The target is the ribonuclease VapC from Verrucomicrobiales, a member of a family of bacterial RNA-cutting toxins.

Target sequence: MKDLVLVDSSAWVEAGRVGGSPDIIARVEGLISSGLAAMTEPVWMELYQGIRGKREEARLEVTRSLCVWLECDAACWQEAARTARICLRSGANVPFGDVLVHACARRHGVELLEKDRHFAMIAAALRK

Starting binder, a 77-residue minibinder: MTKDEFFSTAARLMRTLPSEEALAEIQRIADSVDFDGDDLSRVASMLGDISEKVRGEPRARKLLLRLAEKLVPAVAN

Backbone model:
């Protein structure tokens, strides 16, 4: 469990981009090849809503099948609720999905790999 | 080879041979099957079952990733 890395949708998108960050590309490829890439419901939903045809859907399904699934359970939702409240009170406008992904990583005790400024905003809000 | 025969044979090979040998054979027999859009769920399911089985086997995982690219390539052309 601790060796798993939850890969946010922003990192998946970056890894698929031709001009993407070499560090993120290498990291995601390494995680998939070692069986340590993880996915969760909010990440899956975000990627799925963006597919543009049957081939993209198939590629996404293969990606899902190569990942370890980390359930976004009731404890994740409770943690997300607390985090969302803190963000709102600190003036951090963070998407619902990013709060939930952050909470899922914390509840499962895994690293979160991402390329999205909102996660830094969450971390800053929680430091208060 | 029919699609059903492929999937049942792949399952048998994974049950009866060391993972590297099974995956090498699965890769070979995949050439005799035409997969279409209706088969992609079954392909993804098979790849997921194998992925779970070979999580601690780096050489087998390398073969799994080659199989995944063969069956559902990133680029359509």
């Amino acid at each position: 469990m601790k060796d798993l890395v939850l890969v946010d949708s922003s990192a998946w998108v970056e890894a698929g981009r031709v001009g993407g960050s070499p560090d993120i590309i290498a990291r995601v490829e390494g995680l998939i090849s070692s069986g340590l890439a993880a996915m969760t419901e909010p990440v899956w939903m975000e990627l799925y809503q963006g597919i543009r045809g049957k081939r993209e859907e198939a590629r996404l399904e293969v990606t899902r099948s190569l990942c370890v699934w980390l359930e976004c359970d009731a404890a994740c939702w409770q943690e997300a609720a607390r985090t969302a409240r803190i963000c709102l009170r600190s003036g951090a406008n963070v998407p619902f999905g990013d709060v939930l992904v952050h909470a899922c990583a914390r509840r499962h005790g895994v690293e979160l790999l991402e390329k999205d400024r909102h996660f830094a905003m969450i971390a800053a809000a929680l430091r208060k | 080879m029919t699609k059903d025969e492929f999937f049942s044979t792949a399952a048998r090979l994974m049950r009866t041979l060391p993972s590297e040998e099974a995956l090498a054979e699965i890769q070979r027999i995949a050439d005799s099957v035409d997969f279409d859009g209706d088969d992609l769920s079954r392909v993804a399911s098979m790849l997921g079952d194998i992925s779970e089985k070979v999580r601690g086997e780096p050489r087998a995982r390398k073969l799994l990733l080659r199989l995944a690219e063969k069956l559902v390539p990133a680029v359509a052309n």

The site spans a target helix running through Lys54 to Leu66, the nearby helical stretch Ile32 to Ser34, and the loop residues Gly35 and Val68. The binder faces it with helices 3 and 4. Every structure and outcome here is computed, and none is measured. Each round is compared with the working design, the best so far, which begins as the starting binder.

## Round 1: Leu65Val and Val72Asp

Binder Leu65 rests on target Ser33 and Leu66. Binder Val72 lies against target Ala58, Arg59 and Val62, its backbone hydrogen-bonding to Arg59. What do Leu65Val and Val72Asp do?

Result: The variant is expected to be a much weaker binder, and it has no reliable predicted placement. Shortening one nonpolar side chain and charging another probably undermines the packing, though their effects cannot be separated.

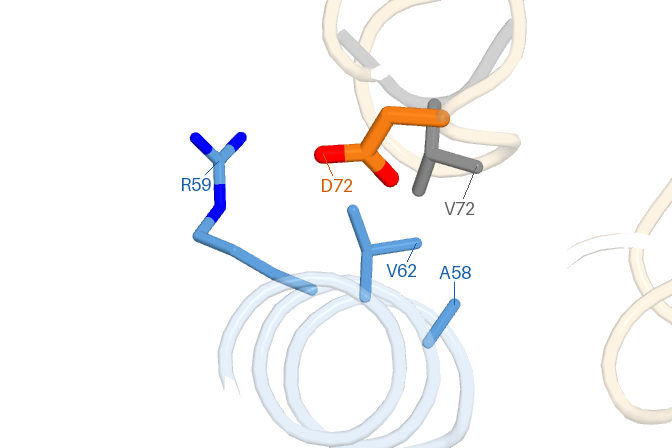
Val72Asp beside target Ala58, Arg59 and Val62, with the old side chain gray, the new one orange and target residues blue. Throughout, dashed lines are the polar contacts of just the one model drawn; a bond that most other predictions lack is treated as absent in the text.

## Round 2: Gly48Tyr and Leu64Lys

Binder Gly48 grazes target Ser65, and binder Leu64 sits against target Leu66. How does the design fare with Gly48Tyr and Leu64Lys?

Result: Much weaker binding is expected, with no trustworthy docking. The tyrosine may lack room, or the lysine may be a poor partner for nonpolar Leu66.

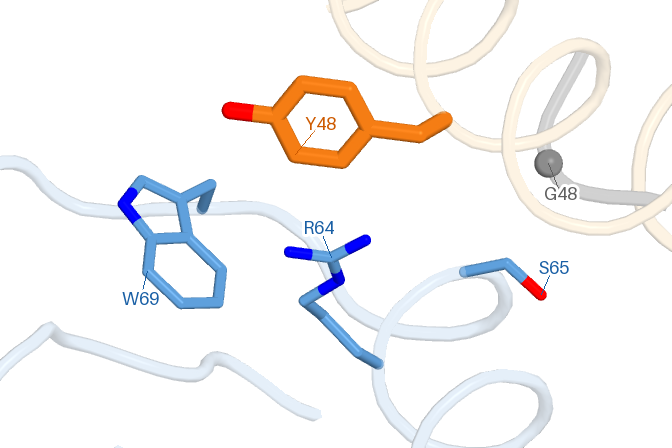
Gly48Tyr with target Arg64, Ser65 and Trp69.

## Round 3: Arg55Val and Arg61Lys

Binder Arg55, in a loop, brushes target Ser34, Gly35 and Val68. Binder Arg61 hydrogen-bonds to the backbone of target Ile32 and Ser33 and touches Ser34 and Gly35. What follows from Arg55Val and Arg61Lys?

Result: This pair is expected to make a far weaker binder, and its position on the target is uncertain. Arginine's broad tip can reach several backbone oxygens at once, which lysine may imitate poorly and valine cannot do.

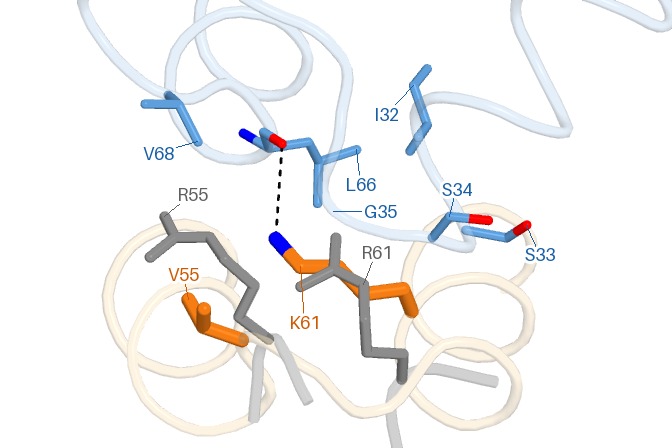
Arg61Lys and Arg55Val near target Ile32 to Gly35, Leu66 and Val68.

## Round 4: Glu69Ala

Binder Glu69 forms a salt bridge with target Arg59. What is the effect of Glu69Ala?

Result: The variant is expected to be a much stronger binder and becomes the working design. Ala69 makes no lasting target contact. Binder Leu40 gains target Glu57 and Glu61, while binder Leu65 leaves target Leu66 and binder Val72 loses its hydrogen bond. The salt bridge may have held the binder at a less favorable angle, and alanine also suits a helix.

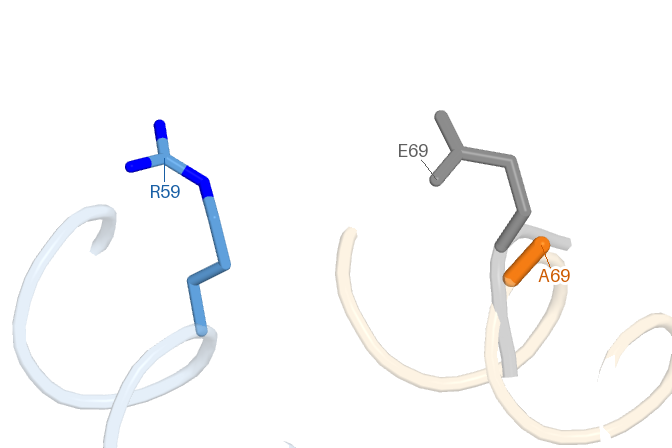
Glu69Ala beside target Arg59.

## Round 5: Leu40Met

Binder Leu40 now nestles against target Glu57, Ala58 and Glu61. How does Leu40Met compare?

Result: A much weaker binder is expected. Met40 keeps only Ala58. Binder Leu65 gains target Ile32, and binder Val75 takes over from Ala76 against target Arg55. Leucine's forked end probably fills this spot better than an unbranched chain.

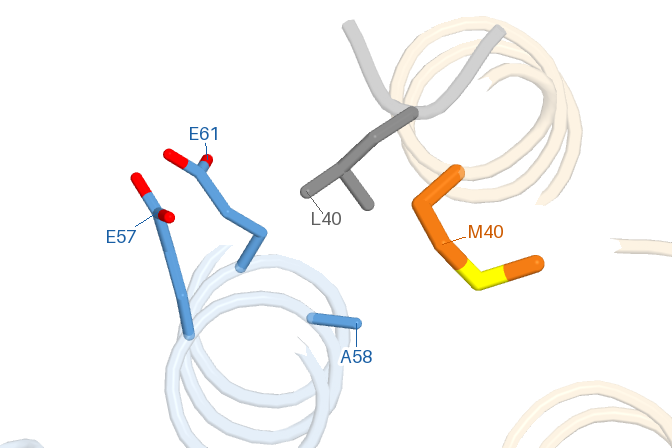
Leu40Met with target Glu57, Ala58 and Glu61.

## Round 6: Arg55Leu

Binder Arg55 only skims target Gly35 and Val68. What happens with Arg55Leu?

Result: The variant is expected to bind far more weakly and finds no dependable placement. Such light contacts hardly explain this, although arginine's long, polar side chain may help seat the loop.

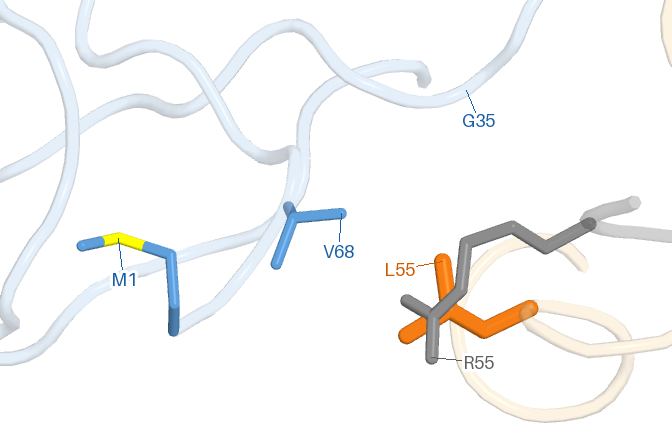
Arg55Leu with target Met1, Gly35 and Val68.

## Round 7: Ala10Ser and Pro73Asp

Neither binder Ala10, in helix 1, nor binder Pro73, in helix 4, has a lasting target contact. What do Ala10Ser and Pro73Asp bring?

Result: A stronger binder is expected, and both replacements enter the working design. Asp73 forms a salt bridge with target Arg55, Ser10 stays off the target, and binder Arg61 leaves target Gly35. The new charge pair, or removing proline from a helix, could explain the gain, but neither replacement is tested alone.

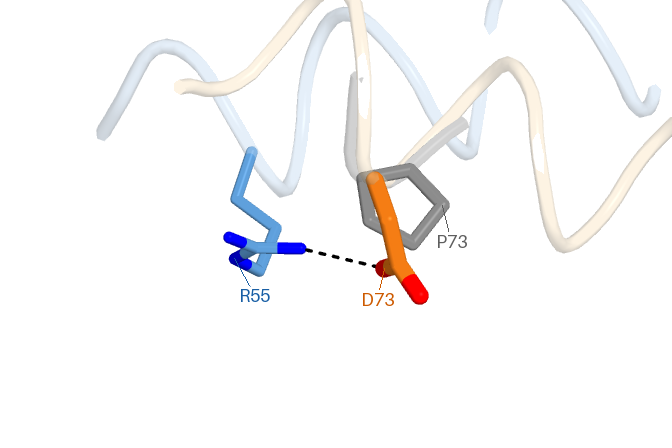
Pro73Asp beside target Arg55.

## Round 8: Leu64Phe

Binder Leu64 leans on target Leu66. What does Leu64Phe change?

Result: This version is expected to be a much weaker binder. Phe64 still meets Leu66, but binder Ala44 loses its backbone hydrogen bond to target Ser65, binder Ser51 loses one to the Leu66 backbone, and binder Leu65 leaves target Ser33. The larger ring seems to push the surfaces apart.

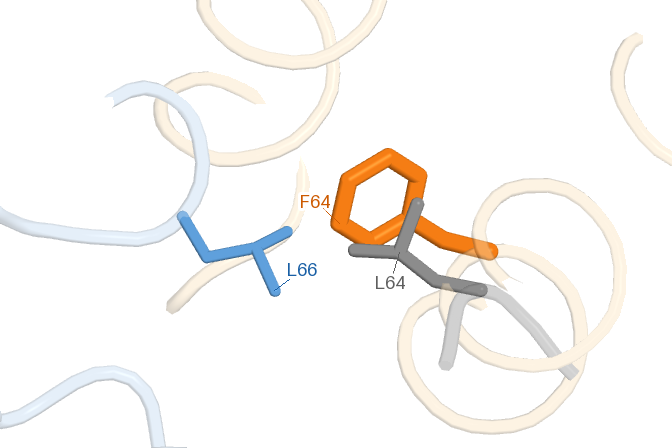
Leu64Phe beside target Leu66.

## Round 9: Gly48Pro and Arg61Lys

Binder Gly48 lies just within reach of target Ser65, while binder Arg61 bonds to the backbone of target Ile32 and Ser33 and touches Ser34. Where do Gly48Pro and Arg61Lys lead?

Result: Far weaker binding is expected, and no convincing complex emerges. Proline may distort helix 3, and lysine may lose the paired hydrogen bonds. Either could be responsible.

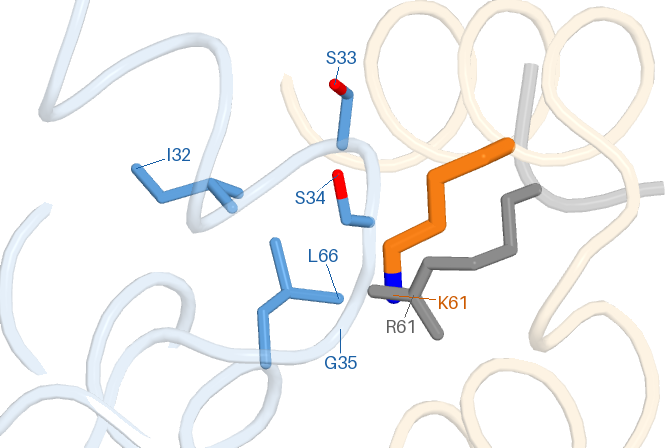
Arg61Lys near target Ile32 to Gly35 and Leu66.

## Round 10: Ala44Thr and Ala76Asp

Binder Ala44 touches target Glu61, and its backbone hydrogen-bonds to target Ser65. Binder Ala76 rests on target Arg55. How do Ala44Thr and Ala76Asp perform?

Result: The variant is expected to be a weaker binder. Asp76 adds a salt bridge to target Arg55, and Thr44 reaches target Val62 but loses the Ser65 bond. Binder Leu40 slips off target Glu57, and binder Val72 off target Ala58. Added bulk at either position may loosen the fit.

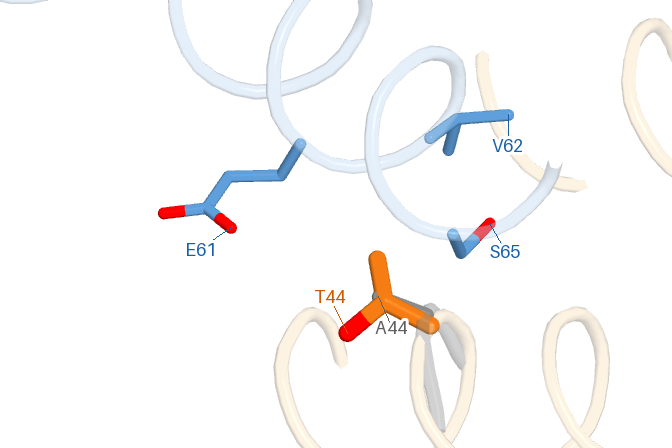
Ala44Thr with target Glu61, Val62 and Ser65.

## Round 11: Ala76Glu

Binder Ala76 sits against target Arg55. What comes of Ala76Glu by itself?

Result: Weaker binding is expected. Glu76 pairs with target Arg55, but binder Asp73 loses its own bridge to that residue, so the two acids appear to compete. Binder Ala44's bond to target Ser65 and binder Val72's contact with target Ala58 also go.

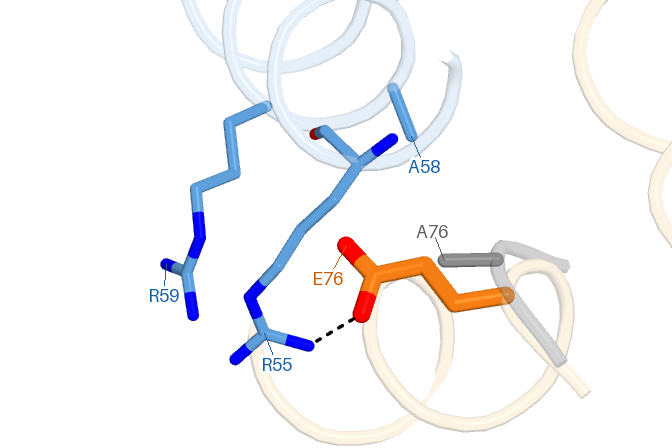
Ala76Glu with target Arg55, Ala58 and Arg59.

## Round 12: Leu40Ile and Ala44Leu

Binder Leu40 covers target Glu57, Ala58 and Glu61, and binder Ala44 meets target Glu61 and Ser65. What do Leu40Ile and Ala44Leu do together?

Result: They are expected to give a much weaker binder. Ile40 only grazes Ala58, while Leu44 touches Glu61 and target Val62 but lacks the Ser65 bond. Binder Arg61 regains target Gly35. Isoleucine's different branching or the extra bulk at 44 may lift helix 3 away.

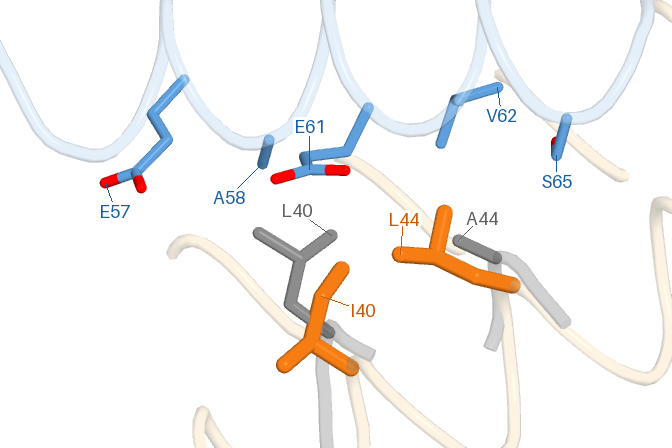
Ala44Leu and Leu40Ile with target Glu57, Ala58, Glu61, Val62 and Ser65.

## Round 13: Ala68Leu

Binder Ala68 makes faint contact with target Val62 and Leu66. How does Ala68Leu turn out?

Result: The variant is expected to be a far weaker binder, with no reliable position on the target. Although leucine matches these nonpolar neighbors chemically, the gap is probably too small for it.

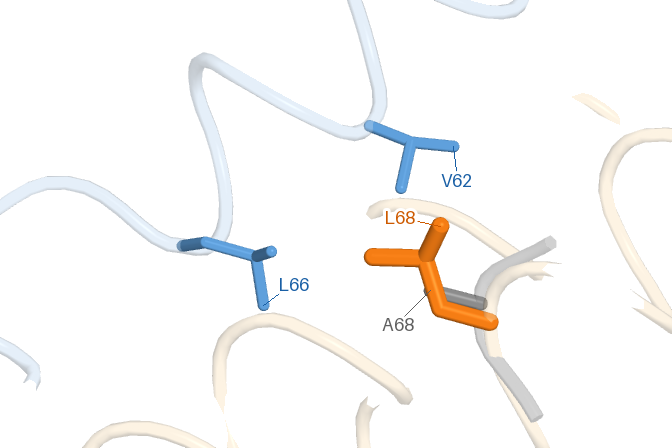
Ala68Leu with target Val62 and Leu66.

## Round 14: Arg61Gln

Binder Arg61 hydrogen-bonds to the backbone of target Ile32 and Ser33 and lies against Ser34. What is the effect of Arg61Gln?

Result: Much weaker binding is expected. Gln61 keeps the Ile32 bond, merely rests on Ser33 and loses Ser34, while binder Leu65 gains target Ile32. A shorter, neutral side chain probably cannot cap the exposed backbone oxygens at this helix end as arginine does.

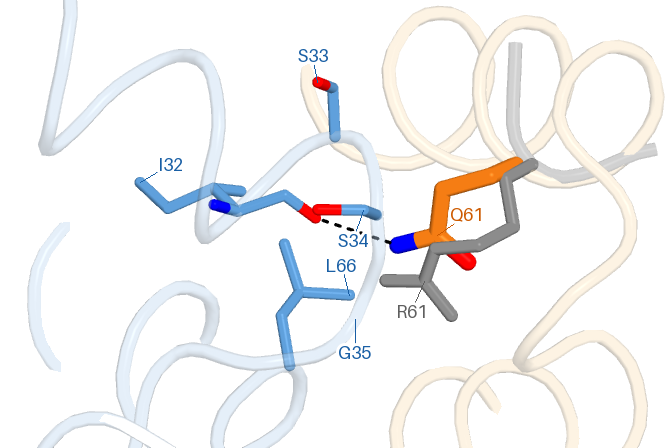
Arg61Gln near target Ile32 to Gly35 and Leu66.

## Round 15: Leu40Lys

Binder Leu40 lies among target Glu57, Ala58 and Glu61. How does Leu40Lys fare there?

Result: A far weaker binder is expected. Lys40 forms a salt bridge with Glu57 and keeps Ala58, but loses Glu61. As with methionine, leucine's shape seems to be missed, and an exposed charge pair does not make up for it.

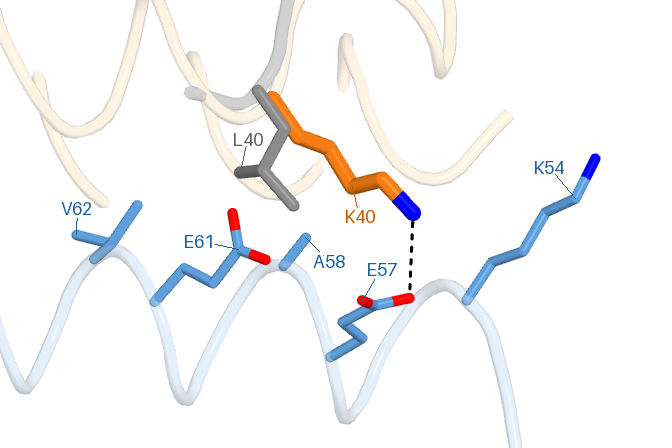
Leu40Lys with target Lys54, Glu57, Ala58, Glu61 and Val62.

## Round 16: Ala68Lys

Binder Ala68 lightly touches target Val62 and Leu66. What happens with Ala68Lys?

Result: The design is expected to bind much more weakly. Lys68 presses on both residues, but binder Ser51 loses its hydrogen bond to the Leu66 backbone. Together with the leucine variant, this suggests a space that suits a small side chain.

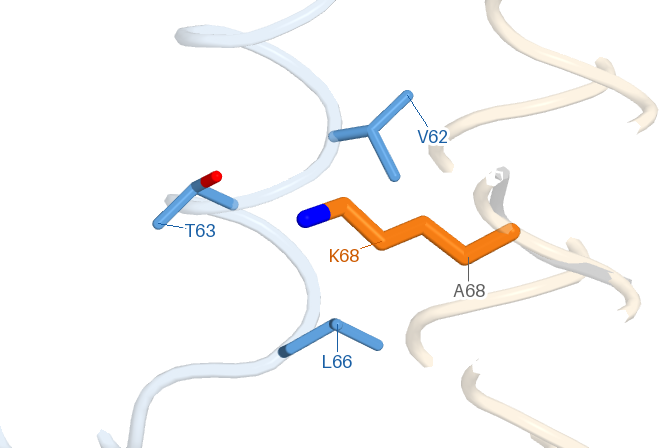
Ala68Lys with target Val62, Thr63 and Leu66.

## Round 17: Arg61His and Leu64Ser

Binder Arg61 engages target Ile32 to Ser34, and binder Leu64 covers target Leu66. What follows from Arg61His and Leu64Ser?

Result: This variant is expected to be a much weaker binder, and its docking is unresolved. Histidine probably lacks arginine's reach and serine offers little nonpolar surface, but the share of each is unknown.

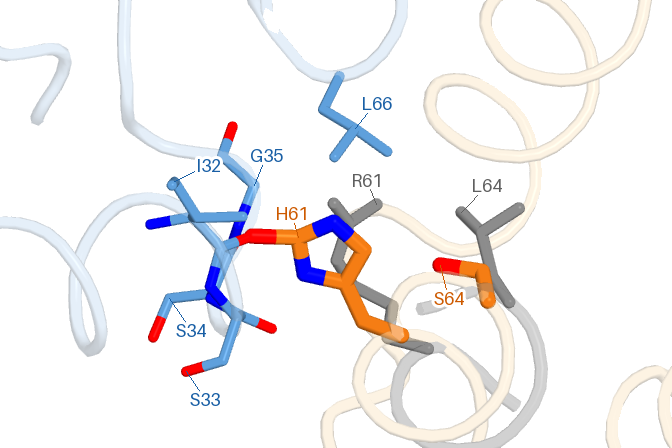
Arg61His and Leu64Ser near target Ile32 to Gly35 and Leu66.

## Round 18: Arg55Lys and Asp73Gln

In the working design, binder Arg55 now rests on target Gly35 and hydrogen-bonds to its backbone. Binder Asp73 pairs with the target's own Arg55. How do Arg55Lys and Asp73Gln compare?

Result: A weaker binder is expected. Lys55 has no lasting target contact, Gln73 only brushes target Arg55, and binder Ser51 loses its bond to target Leu66. Any of these lost polar links could contribute.

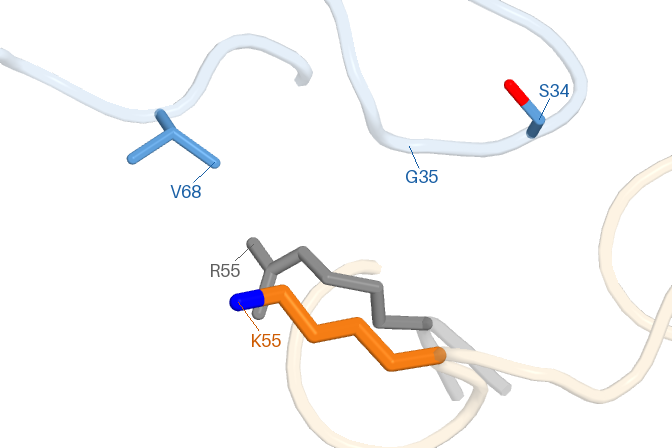
Arg55Lys with target Ser34, Gly35 and Val68.

## Round 19: Ala22Phe and Asp31Glu

Binder Ala22 and Asp31, both in helix 2, have no lasting target contact. What do Ala22Phe and Asp31Glu do?

Result: The variant is expected to be about as strong a binder as the working design, which is kept. Neither new side chain engages the target, which likely explains the lack of change.

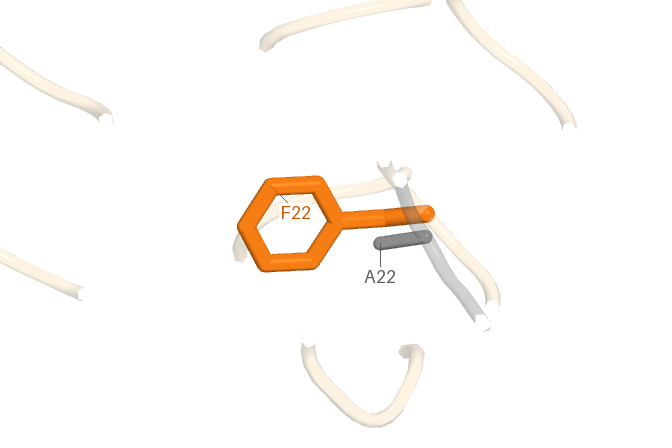
Ala22Phe, with no target residue close enough to be drawn.

## What this target wants

The best design comes from round 7 and carries Ala10Ser, Glu69Ala and Pro73Asp. It is expected to be a much stronger binder than the start, and its interface is predicted with confidence.

Final binder: MTKDEFFSTSARLMRTLPSEEALAEIQRIADSVDFDGDDLSRVASMLGDISEKVRGEPRARKLLLRLAAKLVDAVAN

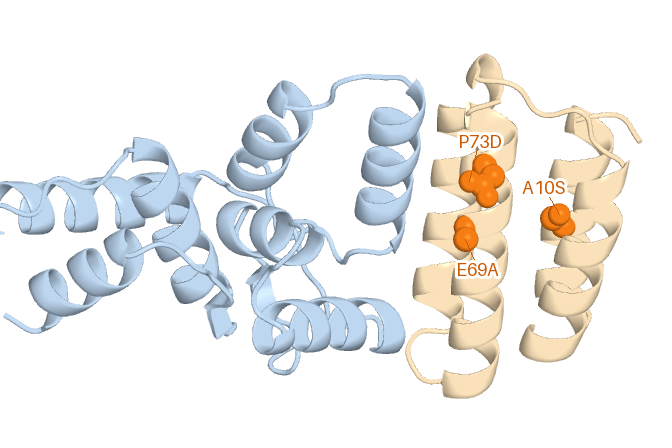
The whole final complex, with the target pale blue, the binder pale orange and the side chains that differ from the start as orange spheres.

The predictions favor closely fitted nonpolar side chains along the target's helix. Binder Leu40 covers target Glu57, Ala58 and Glu61, binder Leu47 and Val72 meet target Val62, binder Leu64 meets target Leu66, and binder Leu65 rests on target Ser33. The evidence for leucine is clearest at 40 and 64, where replacements are tested alone. Small residues are favored at binder position 68 and, from paired replacements only, at 44 and 48.

Around this core, the predictions favor binder Arg61 and Arg55, which hydrogen-bond to the target backbone at Ile32, Ser33 and Gly35. Binder Ala44 and Ser51 add hydrogen bonds to target Ser65 and Leu66. Binder Asp73 supplies an acidic partner for target Arg55, with alanine preferred at binder positions 69 and 76.

The predictions weigh against crowding the tight spots, replacing the two arginines, or valuing a salt bridge for its own sake. Designs with such bridges from binder positions 40, 69 and 76 are all expected to bind more weakly than their counterparts with leucine or alanine there.